The binder covers a mixed surface on a SnoaL-like domain-containing protein from the Colletotrichum orchidearum species complex. An acidic loop and the helix after it form one side, threonine- and asparagine-bearing loops offer hydrogen bonds, and aromatic and aliphatic side chains supply nonpolar patches.

Target sequence: MRSSAIITAALAALATAAPNKWIHVSDVEADDSAYDCLCEDEAWDIARRWLAIFDQEGLEGGKDELATIVAEDLASYDETFGEPTLTLDELWTAIQPLANPTTEDVSYDVNFLLHTCDQIAVNWRYTAVTTGYNSTAPKGTPVELTGTDILRIDLEDRLITNATSNGDWILQSRLLGNVALL

The binder is a helical miniprotein of 73 residues, starting as: RRKLSEADLDQLDKFFQAIFGDRGAGRFSVMLKKYADDPDALLSALLRAADKIDDPEVRERLMQMIQRFFFKR

Backbone model:
């Protein structure tokens, strides 16, 4: 009774060949070099390591650790800050400690996270206190704001290749007491 | 074309920090690393930054600094 098995295999092959061109839920086959999608645990790990770049302590492993998180040609966009950084080196320059910071005790925490196969949307909360430098607010004034970063992951090397950041940085300027001065 | 003085650069650094926080100062540092030895390129970059600022009072303040620093008054 071989004909039943042959018919079943042929129908499966036809379904794969014809309808899968526009809908491919299971089109990722072992031989097409597809890489695993992000799972929730990895998405959270990537998002936390990304946010750690910007917190008070920064990356303990320095620039070498940054290279384990982002691609060398990472493009990092934030319309609030003007031009993007277009490389790991530029991002590294942008995040170096200032001699006279206007905030301290900086912390980023995840409020929530959503992800697709290769993208992460992380909603974060920024907290800090003012130093009193370059600010009309007294030293120790709390600053708190939220934002969302959209991260694109290269599934082969699991590095961030694109980041688009949106935060309420005008609220920060208001809490520093600076918007009314401008 | 005029190179900006250290005092002018300090005022721009403080402006970006006051408006956008420490991360704004960091982004200005990237701009300086790319363009400080080319005043025309730095001017163009500052004009692009001003164009991206949605708040009209903030944008006007940056434009006034650009006018003062690059176009002598």
């Amino acid at each position: 009774m071989r004909s039943s098995a042959i018919i079943t295999a042929a129908l499966a092959a036809l379904a794969t060949a014809a309808p899968n061109k526009w809908i491919h839920v299971s089109d990722v086959e072992a031989d097409d070099s597809a890489y695993d999608c992000l799972c929730e645990d990895e998405a959270w790990d990537i998002a936390r390591r990304w946010l750690a770049i910007f917190d008070q302590e920064g990356l303990e492993g320095g620039k070498d650790e940054l290279a384990t998180i982002v691609a060398e040609d990472l493009a990092s966009y934030d319309e609030t800050f003007g031009e993007p950084t277009l490389t790991l080196d530029e991002l590294w320059t942008a995040i170096q400690p200032l001699a006279n910071p206007t905030t301290e005790d900086v912390s980023y925490d995840v409020n929530f996270l959503l992800h697709t196969c290769d993208q992460i949307a992380v909603n974060w909360r920024y907290t800090a206190v003012t130093t009193g430098y370059n600010s009309t607010a007294p030293k120790g004034t709390p600053v708190e704001l939220t934002g969302t970063d959209i991260l694109r992951i290269d599934l082969e090397d699991r590095l961030i290749t694109n980041a688009t950041s949106n935060g309420d940085w005008i609220l920060q300027s208001r809490l520093l007491g600076n918007v009314a001065l401008l | 074309r005029r190179k900006l003085s250290e005092a002018d650069l300090d005022q721009l650094d403080k402006f970006f920090q006051a408006i956008f926080g420490d991360r704004g100062a960091g982004r200005f540092s990237v701009m300086l690393k790319k363009y400080a030895d080319d005043p025309d390129a730095l001017l163009s970059a500052l004009l692009r930054a001003a164009d991206k600022i949605d708040d009209p009072e903030v944008r006007e303040r940056l434009m006034q600094m650009i006018q003062r620093f690059f176009f002598k008054r």

All structures and outcomes here are computed rather than measured, with each effect judged by comparing predicted interfaces. Every mutant is made from, and compared with, the best design so far.

## Mutant 1: D22Y and R27N

Together, D22Y and R27N in binder helix 2 are predicted to diminish binding greatly. The original D22 hydrogen-bonds to the target's T102 and T103, while R27 lies against target F81 and T85 and bonds to the backbone of E83. The mutant cannot be placed reliably on the target, and the loss cannot be assigned to either replacement.

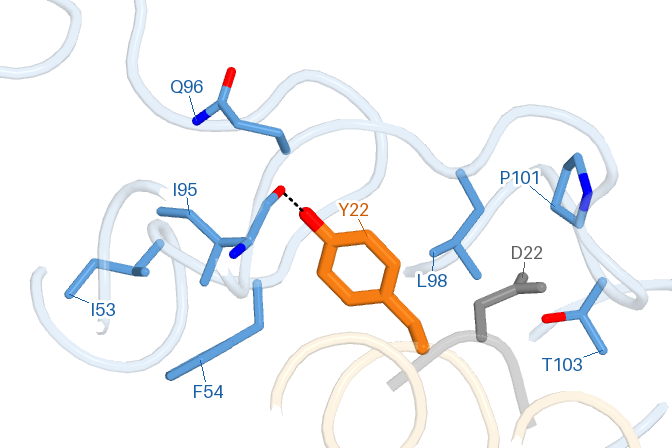
D22Y near target L98, P101 and T103, with the old side chain gray, the new one orange and target residues blue. In every panel, a dashed line is a polar contact in that particular model; the description keeps to bonds found in a majority of the models.

## Mutant 2: F15Y and F20L

The helix 1 pair F15Y and F20L is predicted to be harmless, though no improvement, and is not kept. Tyrosine 15 reaches target L182, where phenylalanine had no stable partner. Leucine 20 holds on to target F81 but gives up T80 and I170. The gain and loss may offset each other.

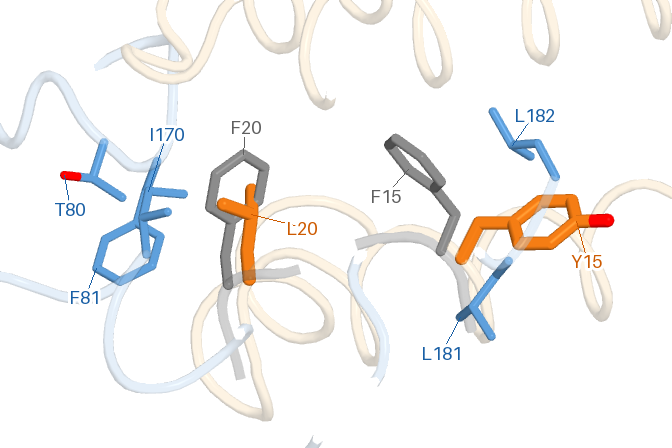
F20L and F15Y with target T80, F81, I170 and L182.

## Mutant 3: G24F

With G24F in helix 2, the binder underperforms in silico. Glycine only grazes target F81, whereas the new ring meets D78, F81 and W169. Meanwhile the binder's R23 loses F81 and its R27 loses T85, although each finds a new hydrogen bond. The ring probably crowds these neighbors, so filling space need not improve a fit.

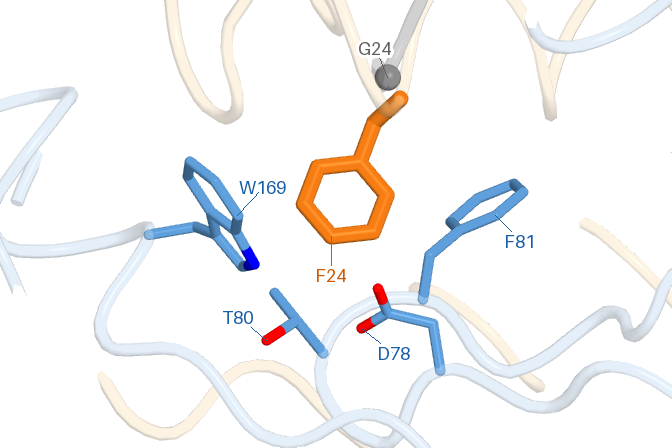
G24F among target D78, F81 and W169.

## Mutant 4: K14D and F20E

Introducing K14D and F20E into helix 1 is expected to reduce affinity sharply. Beforehand, the K14 backbone bonds to target N134, and F20 nestles against T80, F81 and I170. No dependable complex emerges for the mutant. Burying a carboxylate in that largely nonpolar patch is likely costly, but K14D may contribute too.

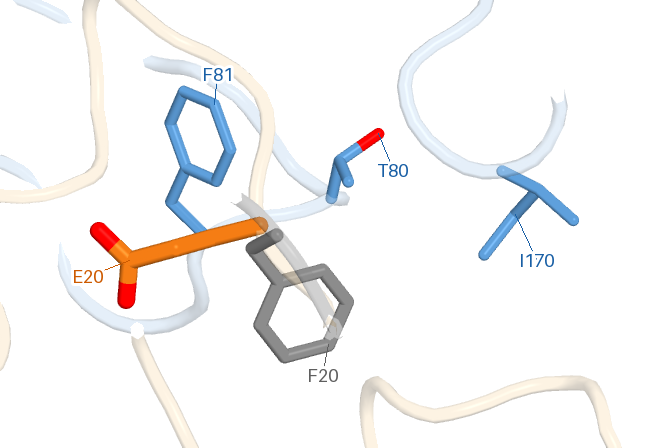
F20E, laid onto the earlier design's pose, beside target T80, F81 and I170.

## Mutant 5: F20V and G24F

Combining F20V in helix 1 with G24F in helix 2 gives a mutant predicted to bind far worse. Valine keeps target F81 but loses T80 and I170, while F24 presses against D78, S165 and W169. The binder's R23 trades its bond to target Y108 for a salt bridge with D149. Since G24F alone does less damage, shrinking residue 20 appears to add to the penalty.

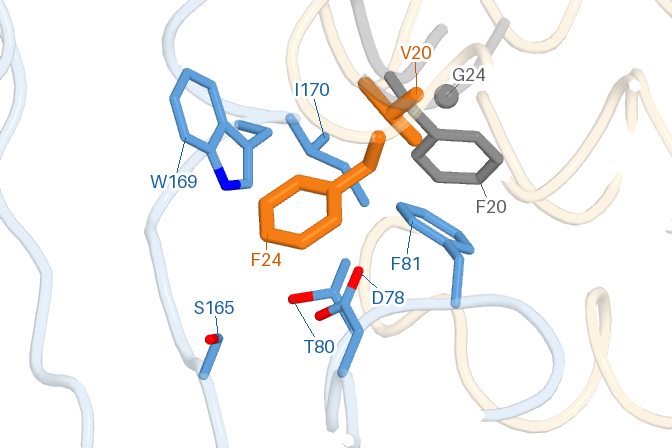
F20V and G24F with target D78, F81, W169 and I170.

## Mutant 6: D22V

On its own, D22V in helix 2 is predicted to be very harmful. Aspartate fits against target L98, P101 and T102, hydrogen-bonding to the backbone of T102 and T103 and to the T103 side chain. Valine's side chain cannot accept hydrogen bonds, and the mutant's placement becomes uncertain. This suggests that D22 anchors the binder to that loop.

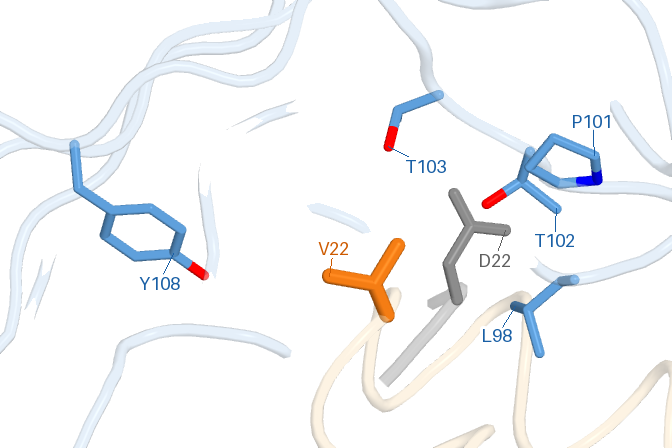
D22V beside target P101, T102 and T103.

## Mutant 7: D22N and R48N

The mutant carrying D22N in helix 2 and R48N in helix 3 underperforms badly in silico. Although close to aspartate in shape, N22 loses the loop hydrogen bonds and merely brushes target L98, T103 and V106. N48 drops the salt bridge to target E83, and the bridge from binder K52 to E79 also disappears. Charge may matter at either replaced position.

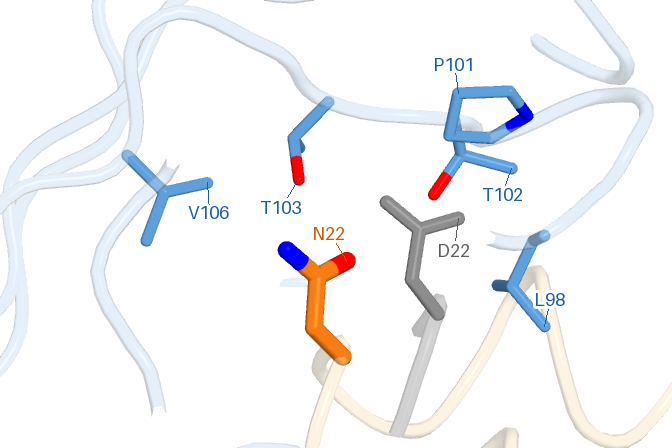
D22N with target L98, T102, T103 and V106.

## Mutant 8: E57Q

E57Q, in helix 4, leaves predicted binding about the same and is not carried forward. Glutamate rests against target L182, while glutamine makes no lasting contact. That interaction apparently contributes little in this design.

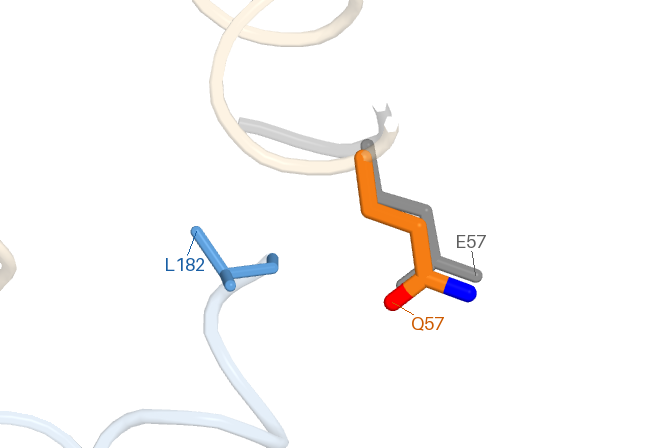
E57Q next to target L182.

## Mutant 9: A18L

The helix 1 replacement A18L is predicted to diminish binding. Leucine preserves alanine's backbone hydrogen bonds to target S173 and N178, still touches N178, and adds contact with N134. These contacts do not explain the decline, though the longer side chain may fit awkwardly.

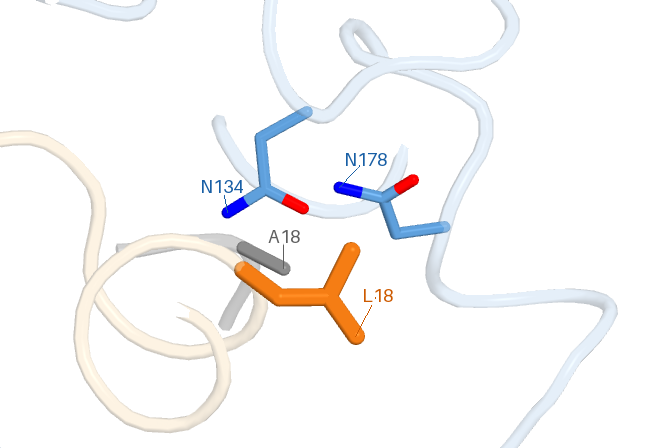
A18L beside target N134 and N178.

## Mutant 10: K34R

The helix 2 replacement K34R is predicted to boost binding. Lysine forms a salt bridge with target E90. Arginine retains it, bridges to E83 as well, and hydrogen-bonds to the backbone of P84. Its broad guanidinium group donates hydrogen bonds in several directions, which plausibly lets it link the target's acidic loop and the adjoining helix. This mutant becomes the best design so far.

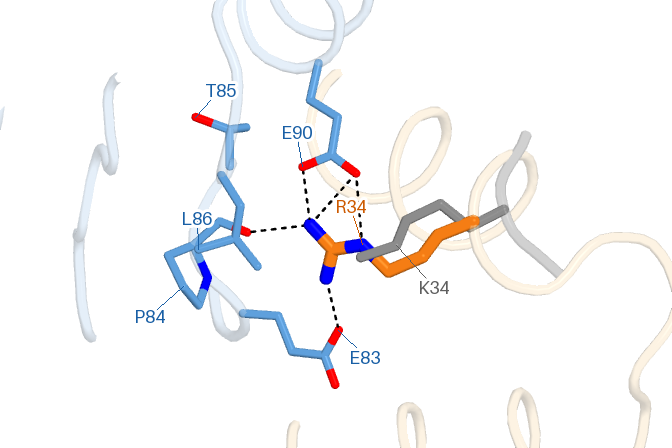
K34R with target E83, P84 and E90.

## Mutant 11: A49V and K52H

With A49V and K52H in helix 3, the binder outperforms the K34R design in silico. Alanine 49 had no regular partner, but valine reaches target F81 and E83. Histidine 52 exchanges lysine's salt bridge with target E79 for a bond to that residue's backbone, and lies against E79 and G82.

Elsewhere, binder F15, F16 and I19 gain nonpolar contacts, while R23 and R27 shed some packing. A closer fit around the acidic loop may explain the gain, but neither replacement is tested alone. Both join K34R in the best design so far.

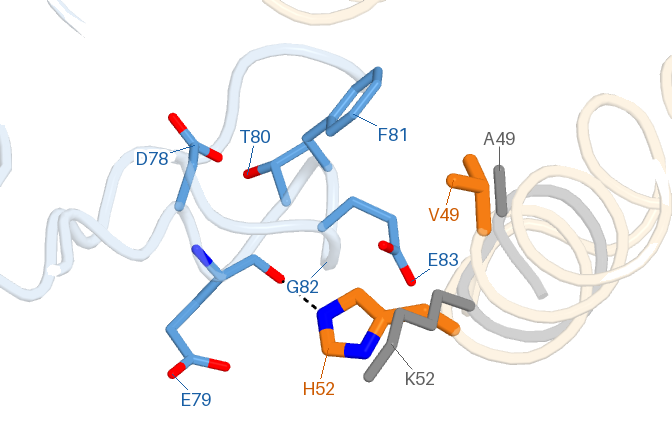
K52H and A49V along target E79, F81, G82 and E83.

## Mutant 12: R34G and A45L

A large drop in affinity is expected from R34G in helix 2 together with A45L in helix 3. Glycine forfeits the salt bridges to target E83 and E90, the bond to P84 and contact with L86. Leucine 45 sits more firmly against E83 than alanine did. Losing arginine is the likelier cause, especially as glycine also tends to destabilize helices, but A45L could share the blame.

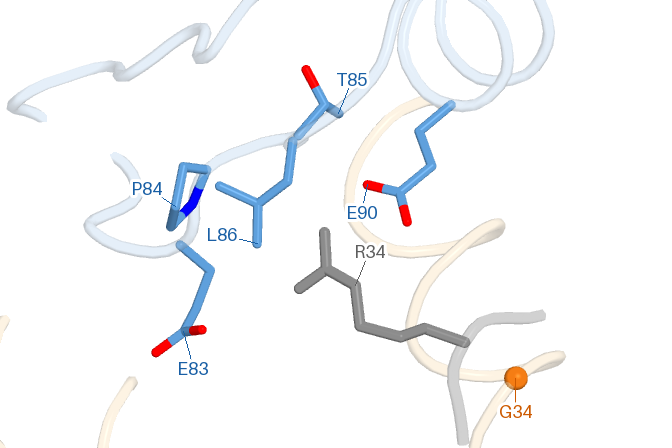
R34G with target E83, P84, L86 and E90.

## Mutant 13: R27H

R27H in helix 2 is predicted to make the design bind much worse. Here arginine hydrogen-bonds to target S76 and the E83 backbone while lying along D78 and F81. Histidine keeps F81 and the E83 bond and touches P84, but loses S76 and D78. The helix 1 contacts gained in mutant 11 also vanish. Arginine's reach seems important for engaging the target strand.

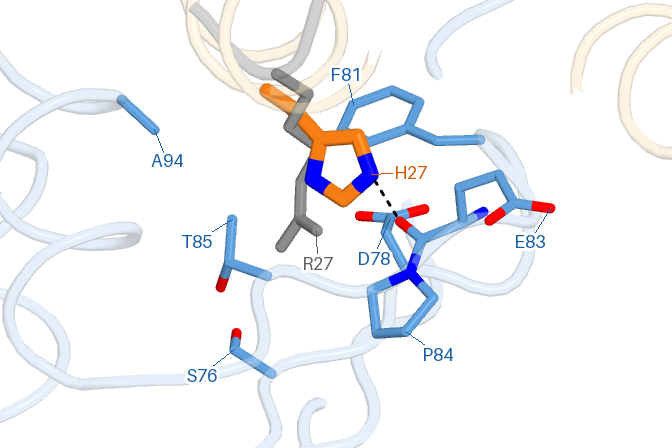
R27H among target S76, D78, F81 and E83.

## Mutant 14: K14E

The charge reversal K14E in helix 1 is predicted to be harmful. Glutamate keeps the backbone bond to target N134 and adds hydrogen bonds to Y133 and N134. Along the same helix, however, binder F16 loses target F81, A18 loses its bond to S173, and F20 loses I170. Despite some other new contacts, the local gain may come at the cost of how the helix sits.

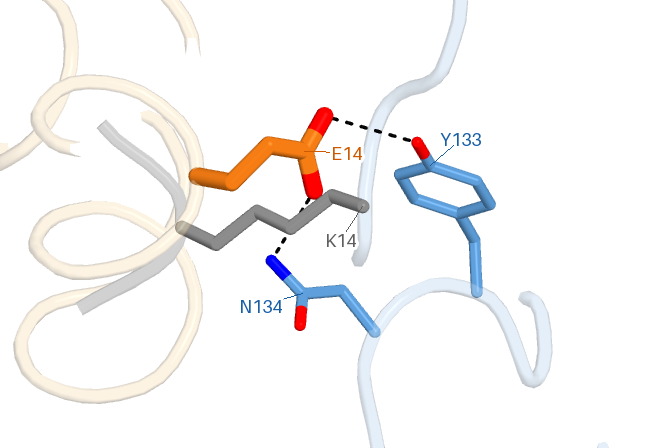
K14E beside target Y133 and N134.

## Mutant 15: R23K

R23K, which preserves the charge in helix 2, is expected to reduce affinity. Arginine touches target F54 and hydrogen-bonds to Y108, whereas lysine settles against F81 and W169. Helix 1 also loses contacts with target I170, V179 and L182. Positive charge alone appears insufficient in this aromatic site.

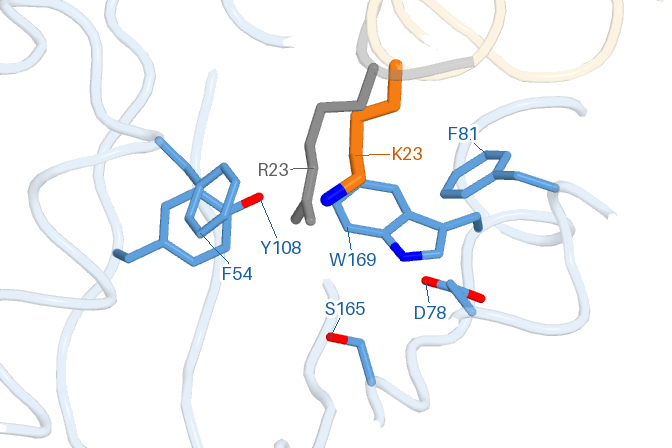
R23K among target F54, F81, Y108 and W169.

## Mutant 16: D22Y

Now made alone, D22Y in helix 2 underperforms by a wide margin in silico. Tyrosine leaves the target's T102 and T103 to contact F54, V106 and Y108 and bond to the backbone of F54 and D55. The binder's Q17 also parts from target T102, Y133 and N134. As with valine and asparagine, the likely problem is the loss of aspartate's grip on the loop.

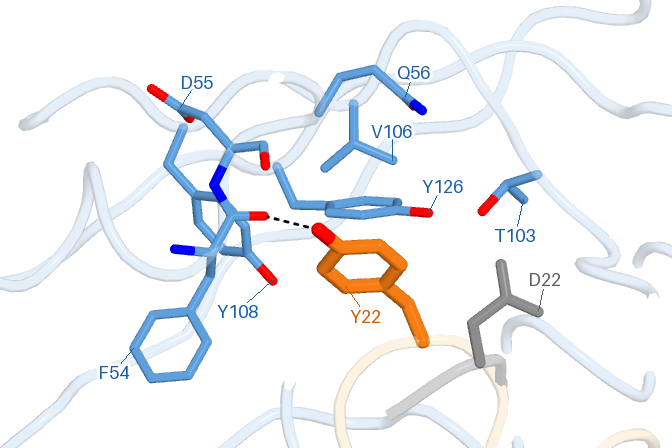
D22Y with target F54, D55, V106 and Y108.

## Mutant 17: A18V

In helix 1, A18V is predicted to be roughly neutral, and it is not adopted. Valine touches target N134, N178, L181 and L182 and keeps the backbone bond to S173. Its backbone bond to N178 is lost, as is the one from binder K14 to N134. Added packing may balance these losses, and the site seems to accommodate compact valine more readily than leucine.

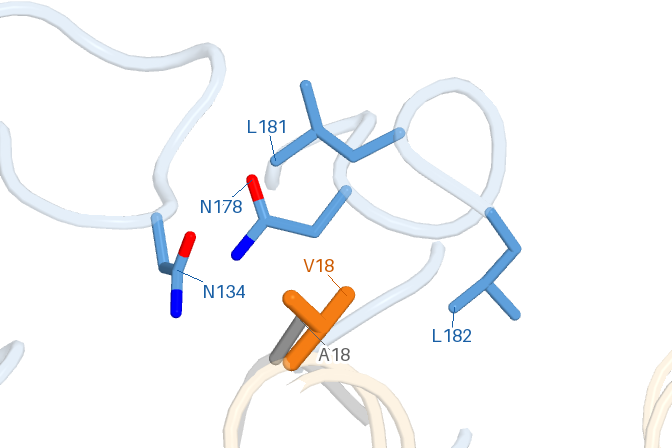
A18V with target N134, N178, L181 and L182.

## What this target wants

The best design overall is mutant 11, which carries K34R, A49V and K52H and is predicted to bind better than the start, with a confidently modelled interface.

Final sequence: RRKLSEADLDQLDKFFQAIFGDRGAGRFSVMLKRYADDPDALLSALLRVADHIDDPEVRERLMQMIQRFFFKR

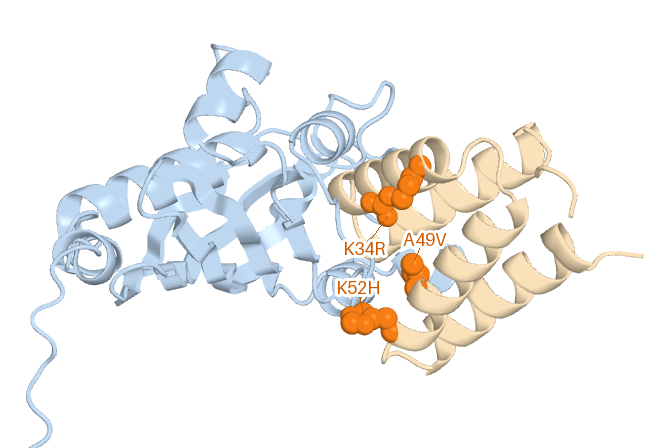
The whole final complex, with the target pale blue, the binder pale orange and side chains that differ from the start as orange spheres.

The predictions favor specific polar side chains on binder helix 2. Position 22 calls for aspartate to bond to target T102 and T103. Arginine is preferred at 23 for target F54 and Y108, at 27 for reaching S76 and D78, and at 34 for spanning E83 and E90.

Around target F81, they favor a sizeable nonpolar residue at binder position 20, glycine over phenylalanine at 24, and valine 49 paired with histidine 52. In helix 1, alanine or valine suits position 18, and lysine fares better than glutamate at 14.

They argue against replacing D22, shortening those arginines, putting valine or an acid at 20, and placing large side chains at 18 or 24. New contacts are often predicted to bring no benefit when they displace existing ones, so judge each replacement by what its neighbors lose as well as by what it gains.